# Helices against an acidic, greasy face: a minibinder for thiol peroxidase

How does a small protein hold a surface that is oily in one place and strongly negative right beside it? Greasy side chains want to be buried against the oily part, while the acidic part calls for positive charge. A side chain that suits one may be wasted, or harmful, a short distance away.

The target is thiol peroxidase from Campylobacter, an enzyme that breaks down peroxides. The binder is a 71-residue minibinder. Every structure and every binding result below is computed, not measured, so whether any of these designs really binds is unknown.

Target sequence: MPTVTFQGKPVELSGQEINLGDRAPQVRLVAQDLSEIEIASGKHVQIIVAVPSLDTPVCATEARKFNERAASLPNTEVIVVSMDLPFAMGRFCTTEGIKNLRVASDFRDKEFCRRYGTLIASGALAGLSARAIFVIDTAGVVVYKELVSDIASEPDYDAALDFAELVARNSCSN

Starting binder sequence: DMSRMYDELERIMERRIKEKFPKPSKSRDRFIKRIKRIIKRNRHKTSYLDFLRVAHFLNFMLREFKKKYNQ

Predicted structure:
Amino acid sequence: MPTVTFQGKPVELSGQEINLGDRAPQVRLVAQDLSEIEIASGKHVQIIVAVPSLDTPVCATEARKFNERAASLPNTEVIVVSMDLPFAMGRFCTTEGIKNLRVASDFRDKEFCRRYGTLIASGALAGLSARAIFVIDTAGVVVYKELVSDIASEPDYDAALDFAELVARNSCSN
Amino acid sequence: DMSRMYDELERIMERRIKEKFPKPSKSRDRFIKRIKRIIKRNRHKTSYLDFLRVAHFLNFMLREFKKKYNQ
Repeated sequence: MPTVTFQGKPVELSGQEINLGDRAPQVRLVAQDLSEIEIASGKHVQIIVAVPSLDTPVCATEARKFNERAASLPNTEVIVVSMDLPFAMGRFCTTEGIKNLRVASDFRDKEFCRRYGTLIASGALAGLSARAIFVIDTAGVVVYKELVSDIASEPDYDAALDFAELVARNSCSN
Repeated sequence: DMSRMYDELERIMERRIKEKFPKPSKSRDRFIKRIKRIIKRNRHKTSYLDFLRVAHFLNFMLREFKKKYNQ
């Protein structure tokens, strides 16, 4: 089980460890309108941005940066995943002018966090998601993974986005 | 074609390094050479998984370089 920190203090994670080249678990999450969003759908390259909550400054910054870059990516969608309720996620998107990414709630049974190994198991943030990025190609394969070493730190936006673009533009070579 | 993917990876890595450290320096240019050498040594590996592993190793190296460069 991988270990991360929150503001320098160790935090335990639980769930299934997912590695490069693995078949990504198919998971259905709750969209802001209460409909389903499917992770590992096979329809698009998917950038999955797991965050503790959109109600924190780092998560909000992360969402804005992905929202800015997402529009220029071919056959790619960005899905932000958190334990926030769909209603709160909807207000966030409206308030922040988010139009180029989707938000998806894992609130019901935490299936995404369990299947992707991002569930925080100890400390004050227990029950939320650690900060991670996965990229899943149209064949359902995990082609990128970053588990951010400190939950309060920003992810490597350029690595995730450039990798997703490389994969999307070269998908016929899969 | 994995050859094209390795070519593209090299271009992306060099661009990211130059964008982050736009002022030429010995340290930056040596790091770019090191990245290119690693890609050259791994180009014979034609599996998609090997390519992904190389790319992730290069991302790790860039993160470590950023930390040291700012010290």

On the target, the acidic residues D158, D162 and E165 share a helical region with the greasy F163 and L166. D156 lies in a nearby loop, L20 in another, and V143, Y144 and E146 on strands. The binder meets this face with two helices. From helix 1, M5, E8 and I12 pack on the target, while R15 and R16 pair with its acids. From helix 3, Y48, F51, L52, A55 and H56 cover mostly greasy ground, and R63 reaches E146 and D156.

Each step mutates the baseline, the best design so far. A mutation is carried forward only if the predicted binding improves.

## Step 1: I12Y, R15H, R53I

What is the predicted binding outcome of mutating I to Y at position 12, R to H at position 15 and R to I at position 53, all together?

A predicted reduction, so the baseline stays as it is. On helix 1, Y12 still packs on the target's D162 and L166, and adds F163 and an H-bond to the backbone of A159. H15, however, has no steady contact where R15 had a salt bridge with D162. On helix 3, residue 53 only grazes L20 before and after. Losing the charge pair at position 15 may contribute, but three mutations arrive together and none can be blamed alone.

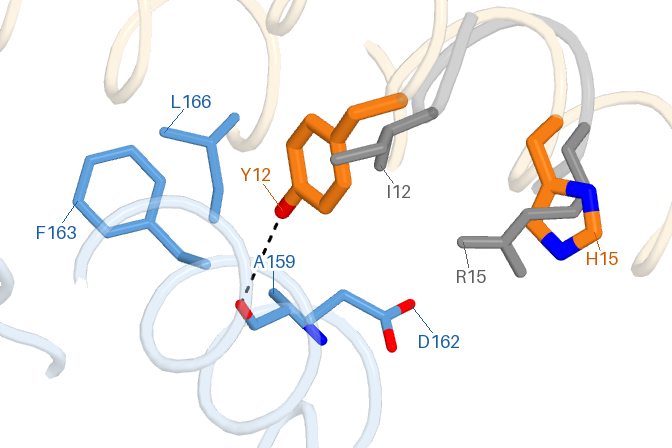
Close-up of I12Y and R15H, with the old side chains gray, the new ones orange, and the target's A159, D162, F163 and L166 blue. These views use one predicted model apiece and draw its polar contacts as dashes; some don't hold up in repeat predictions, and the text doesn't count them.

## Step 2: F51Y

How does predicted binding shift, if at all, when F becomes Y at position 51 in helix 3?

It shifts downward, and by a large margin; F51 stays. In the baseline, F51 packs on the target's F163 and L166. Y51 makes only slight contact with L166 and N170, and the whole modelled pose moves. Helix 1 loses E8's packing on L166, I12's packing on D162 and R15's salt bridge with D162. Y48 gains an H-bond to D137, and L9 now packs on L166. A likely reason is that tyrosine's added hydroxyl is poorly suited to a greasy contact.

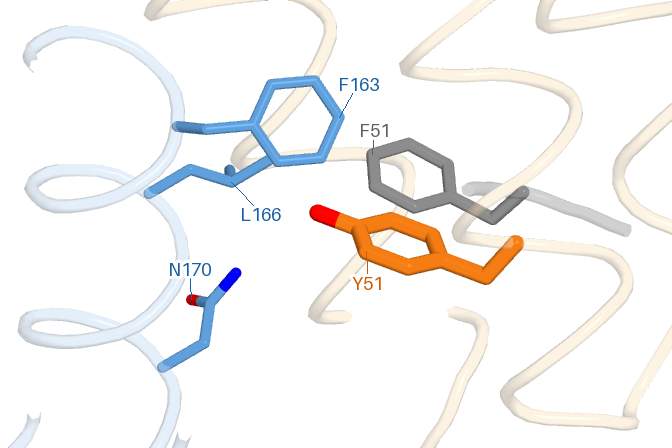
Close-up of F51Y, showing the target's F163, L166 and N170.

## Step 3: R63Y

Does changing R to Y at position 63, in helix 3, improve the predicted affinity of this binder for the target?

No, predicted affinity drops, and R63 is kept. R63 forms salt bridges with the target's E146 and D156 and an H-bond to Y144. Y63 has no steady contact with the target at all. Elsewhere Y48 gains an H-bond to D137 and N59 packs on F163, while L52 gives up its packing on F163. The plain inference is charge: tyrosine is neutral and cannot pair with the acids that arginine answers.

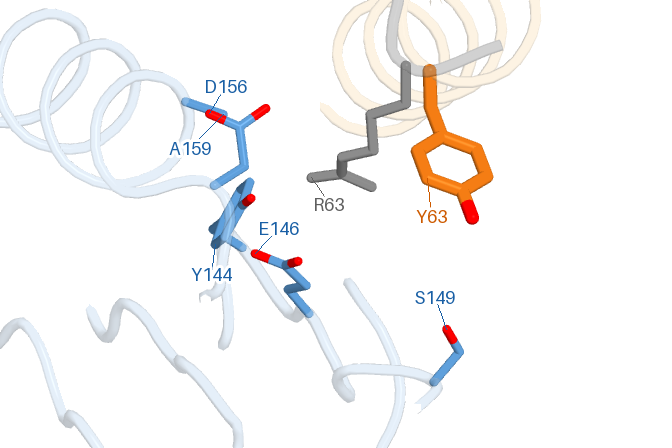
Close-up of R63Y, showing the target's Y144, E146, S149, D156 and A159.

## Step 4: R53H

Is predicted binding better after R becomes H at position 53 in helix 3, or not?

Not better; it is predicted to be about the same, so the baseline keeps R53. The arginine only brushes the target's L20, whereas H53 packs against it. At the same time, R63 stops packing on D156. Position 53 seems to sit at the margin of the interface, where a modest new contact changes little.

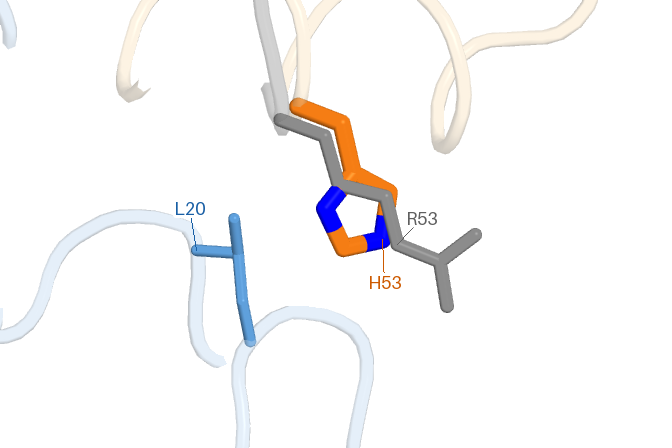
Close-up of R53H, showing the target's L20.

## Step 5: L52E

Choose one label for the predicted effect of L to E at position 52, in helix 3: beneficial, detrimental or neutral.

Detrimental, and strongly so in the prediction; L52 remains. The leucine packs on the target's L20, V143 and F163, a thoroughly greasy set of neighbors. For E52, the model cannot settle on a reliable position, so its contacts can't be read. The likely trouble is a negative charge placed where the surroundings offer only oily side chains.

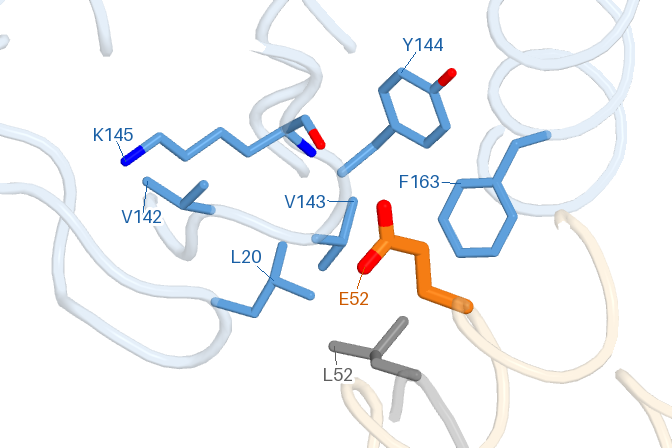
Close-up of L52E, showing the target's L20, V142, V143, Y144, K145 and F163.

## Step 6: D1E, I12V, R16K

What is the predicted outcome of D to E at position 1, I to V at position 12 and R to K at position 16, made together?

A reduction is predicted, and none of the three is carried forward. Position 1, in a loop, has no steady contact either way. On helix 1, V12 still packs on the target's D162 but no longer on L166. K16 keeps a salt bridge with D162, yet loses the one R16 has with D156 and the packing on A159. There are gains too: R15 pairs with E165, and Y48 H-bonds to D137. The smaller valine and the shorter reach of lysine are both plausible causes, and this step cannot separate them.

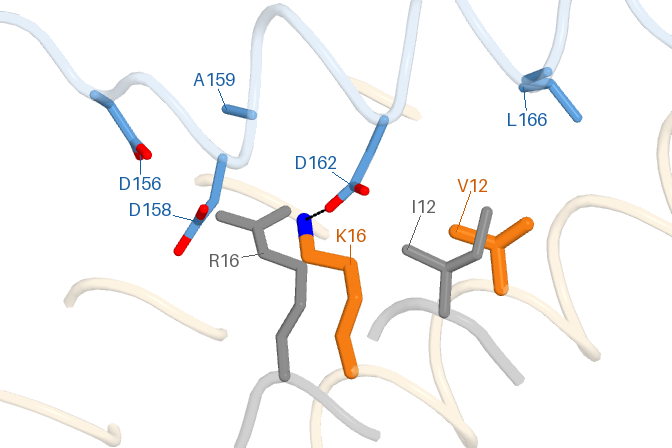
Close-up of R16K and I12V, showing the target's D156, D158, A159, D162 and L166.

## Step 7: R16A

How would you expect computed binding to shift, if at all, when R becomes A at position 16 in helix 1?

It shifts downward, with a large predicted loss, and R16 stays. In the baseline this arginine forms salt bridges with the target's D156 and D162 and packs on A159. A16 barely reaches D162. R63, over on helix 3, also loses its salt bridge with E146. Here the mutation stands alone, so the inference is firmer: alanine has no charge to offer these acids.

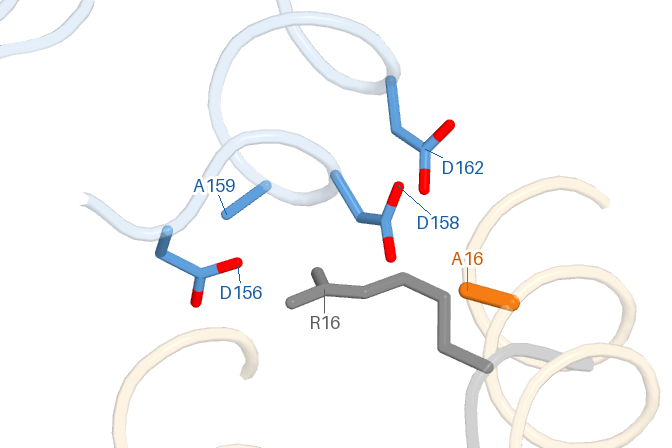
Close-up of R16A, showing the target's D156, D158, A159 and D162.

## Step 8: Y48L, L49M, L52I

Do Y to L at position 48, L to M at position 49 and L to I at position 52, all in helix 3, together improve the predicted affinity?

No, predicted affinity drops, and the baseline is unchanged. I52 packs on the same target residues as L52 did: L20, V143 and F163. M49 gains packing on L20 and G21, which L49 only skims. The visible loss is at position 48, where Y48 packs on V143 but L48 merely grazes D137. That makes losing the tyrosine a reasonable suspect, though not a proven one.

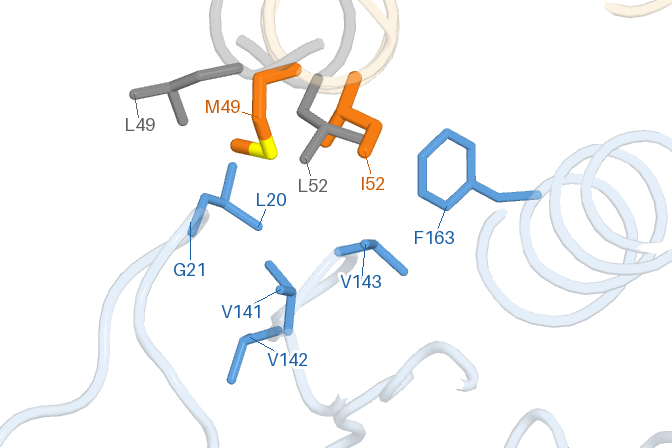
Close-up of L52I and L49M, showing the target's L20, G21, V141, V142, V143 and F163.

## Step 9: I12Y

Is predicted binding better after I becomes Y at position 12, this time with no other mutation, or not?

Not better; it is predicted to be worse, and I12 stays. Y12 H-bonds to the backbone of the target's A159 and packs on D162 and F163, but I12's packing on L166 is gone. Neighbors suffer as well: R15 loses its salt bridge with D162, F51 its packing on L166, and H56 its packing on Y144. Perhaps the bulkier ring disturbs the residues around it. I12Y is therefore predicted to be harmful by itself, while the R15H and R53I of step 1 remain unjudged.

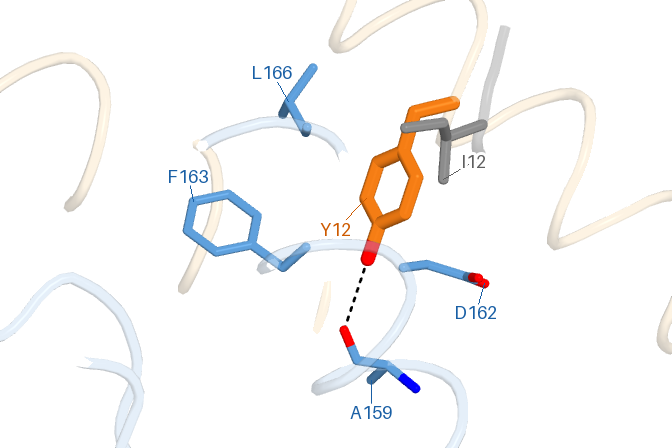
Close-up of I12Y alone, showing the target's A159, D162, F163 and L166.

## Step 10: M5Y

Choose a label for the predicted effect of M to Y at position 5, in helix 1: beneficial, detrimental or neutral.

Neutral, by prediction, so M5 is kept. The methionine packs on the target's N170; Y5 does the same and adds L166. Both side chains are large and can cover this spot, which may be why the exchange matters so little. The extra packing brings no predicted gain.

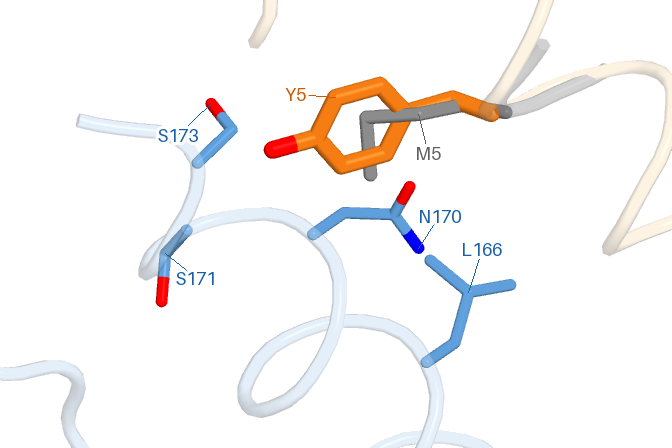
Close-up of M5Y, showing the target's L166, N170, S171 and S173.

## Step 11: Y48S, L52V, A55I

What is the predicted outcome when Y becomes S at position 48, L becomes V at position 52 and A becomes I at position 55, all in helix 3?

A large predicted reduction, and all three are dropped. Before the change, Y48 packs on the target's V143, L52 on L20, V143 and F163, and A55 on F163. Afterward the model gives no trustworthy placement for any of the new side chains. Serine and valine are both smaller than what they replace, so lost greasy cover is a fair guess, but the share of each mutation is unknown.

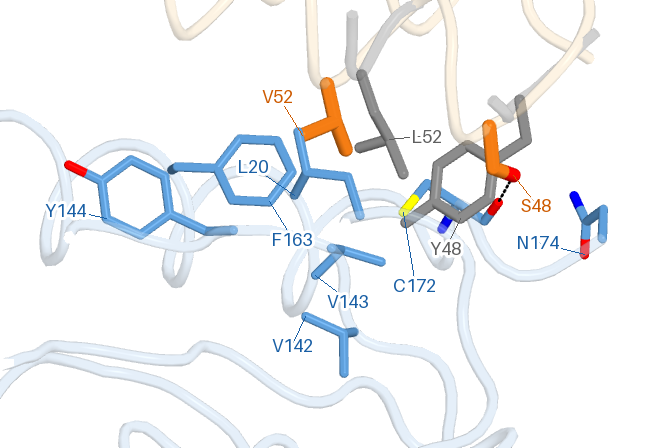
Close-up of L52V and Y48S, showing the target's L20, V142, V143, Y144, F163, C172 and N174.

## Step 12: L9A, E19R, K66I

How does predicted binding shift, if at all, with L to A at position 9, E to R at position 19 and K to I at position 66?

It shifts upward, and all three mutations join the baseline. The contacts don't readily explain why. A9, in helix 1, only skims the target's L166, as L9 did. R19, also in helix 1, comes near R69, a like charge, where E19 had no steady contact. I66, in helix 3, touches nothing steadily, just like K66. Elsewhere R11 pairs with E165 and I12 packs on it, but E8 now sits near that same acid. L52 loses F163, H56 its H-bond to the backbone of K145, and R63 its salt bridge with E146. No single mutation can claim the gain.

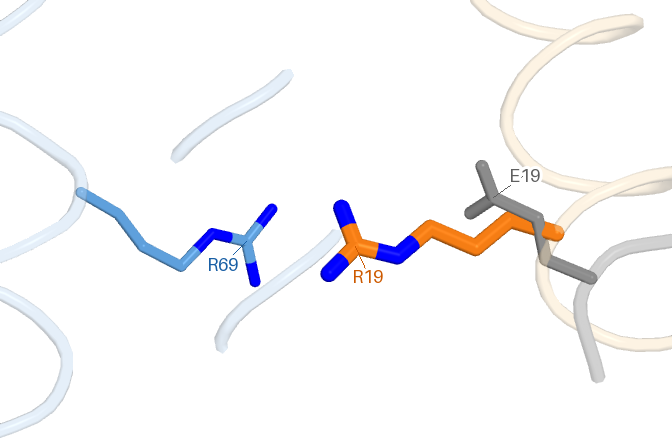
Close-up of E19R, showing the target's R69.

## Step 13: L52F

Does L to F at position 52 improve the predicted affinity of the new baseline?

No, predicted affinity drops sharply, and L52 stays. This happens despite wider contact: L52 now packs on the target's L20 and V143, while F52 packs on those plus F163 and V167. Y48 gains packing on D137, M5 loses L166, and H56 loses an H-bond to the backbone of V143. The contact list alone would not foretell this result; a possible reason is that the ring is too bulky for the space.

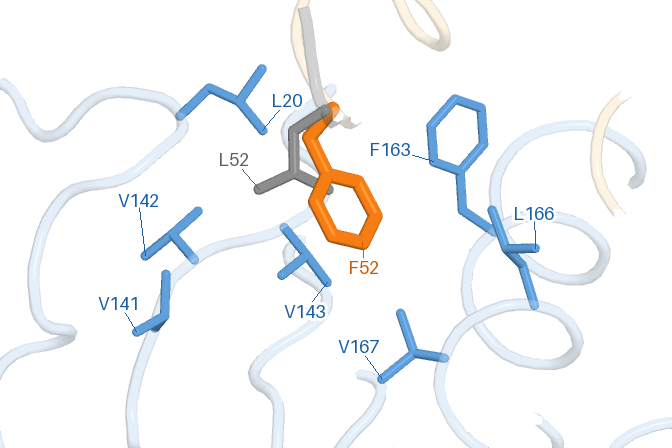
Close-up of L52F, showing the target's L20, V141, V142, V143, F163, L166 and V167.

## Step 14: E8S

Is predicted binding better after E becomes S at position 8 in helix 1, or not?

Better, yes, according to the prediction, and S8 joins the baseline. E8 packs on the target's L166 and N170 but sits near E165, negative beside negative. S8 gives up that packing and forms an H-bond to N170. R16 gains an H-bond to the backbone of D158 but loses its salt bridge with D156; R11 loses its pairing with E165, and M5 its packing on L166. Relief from the like-charge clash is the likeliest reason.

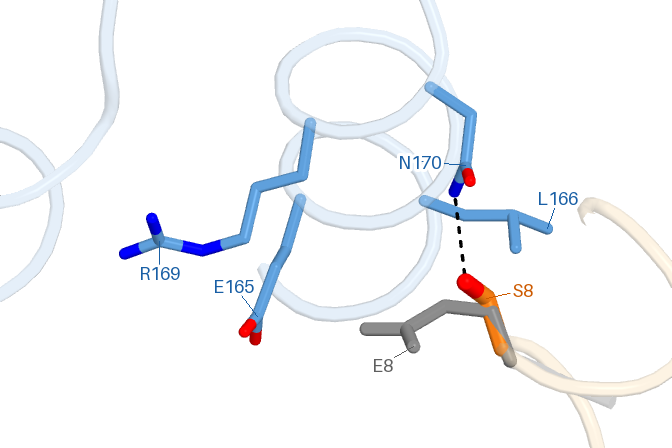
Close-up of E8S, showing the target's E165, L166, R169 and N170.

## Step 15: R53K

Choose a label for the predicted effect of R to K at position 53: beneficial, detrimental or neutral.

Neutral, by prediction, and R53 is retained. Arginine and lysine alike only brush the target's L20. Both are positively charged, and a swap of like for like at a position with so little contact plausibly has little to change.

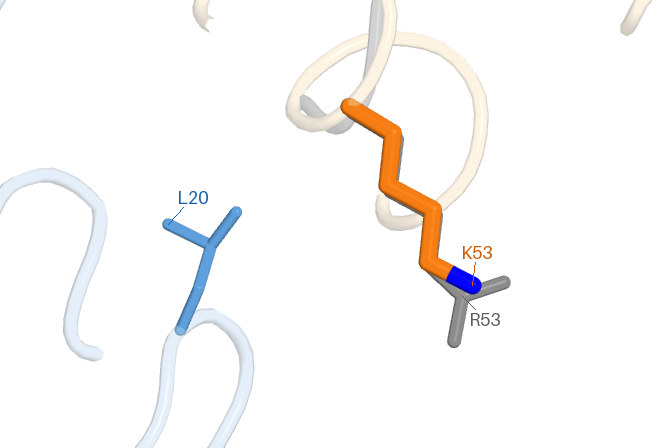
Close-up of R53K, showing the target's L20.

## Step 16: A55F

What is the predicted binding outcome of A to F at position 55 in helix 3?

A reduction, so A55 stays. The small alanine packs on the target's F163. F55 packs on F163, D162 and L166, and M5 regains L166, yet the prediction still worsens. More contact is not the same as better contact; the large ring may crowd a place that suits a small side chain.

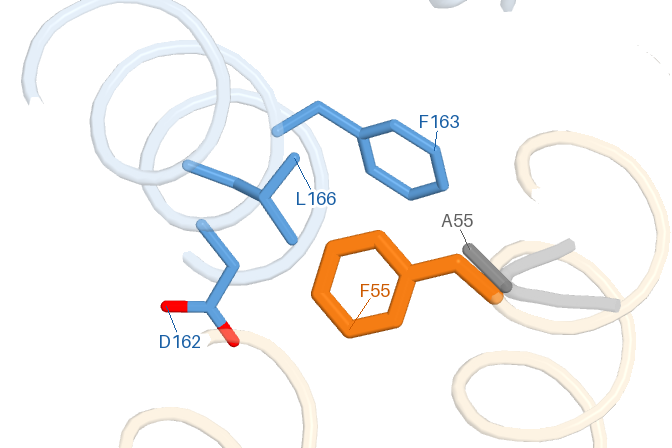
Close-up of A55F, showing the target's D162, F163 and L166.

## Step 17: S8I

How does predicted binding shift, if at all, when S becomes I at position 8?

It doesn't shift noticeably, and S8 is kept. The serine's H-bond to the target's N170 gives way to packing on L166, R169 and N170, and M5 packs on L166 again. Polar contact and greasy contact seem to trade evenly here. Neither side chain carries the negative charge that E8 did.

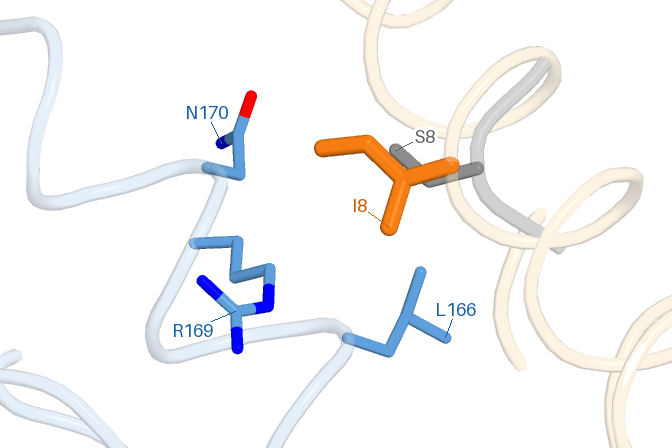
Close-up of S8I, showing the target's L166, R169 and N170.

## The best design, and what this target wants

The best design is the baseline after step 14: the starting binder with E8S, L9A, E19R and K66I. It is predicted to bind far better than the start.

Final binder sequence: DMSRMYDSAERIMERRIKRKFPKPSKSRDRFIKRIKRIIKRNRHKTSYLDFLRVAHFLNFMLREFIKKYNQ

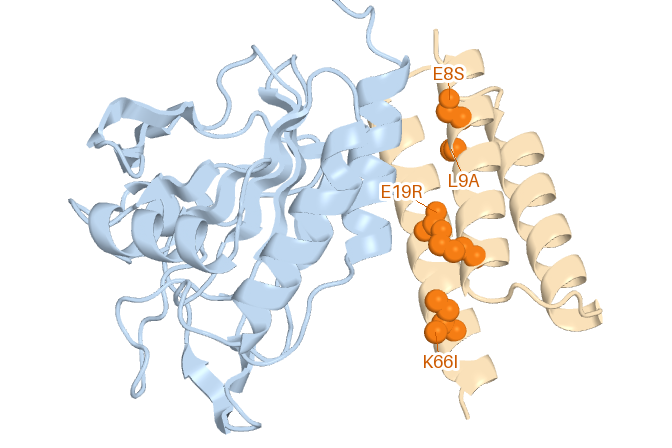
The whole final complex, with the target pale blue, the binder pale orange, and the side chains that differ from the start shown as orange spheres.

On helix 3, the predictions favor a greasy core of exact size. Position 52 wants leucine: a charge or a larger ring is predicted to cost a lot, and isoleucine and valine appear only in losing combinations. Position 51 wants phenylalanine, without tyrosine's hydroxyl. Position 55 favors small alanine over phenylalanine; isoleucine there was tried only in company. Tyrosine at 48 looks worth keeping, though its replacements were never tested alone.

Around the acids, the predictions favor arginine. At position 16, alanine is costly, and lysine fares worse within a group. At position 63, tyrosine loses the acidic partners. R15 also pairs with acids in the final model, but its one replacement came with others. R19 pairs with D158 there while still lying near R69, so its own value is unsettled.

Elsewhere on helix 1, isoleucine at 12 is favored over tyrosine, with valine unresolved. Position 8 accepts serine or isoleucine, both predicted to avoid the penalty of glutamate beside E165. Positions 5 and 53 tolerate the single swaps tried.

What should be avoided, then? Negative charge facing the acids or the greasy patch, neutral replacements for the key arginines, and bulk added merely to touch more of the target.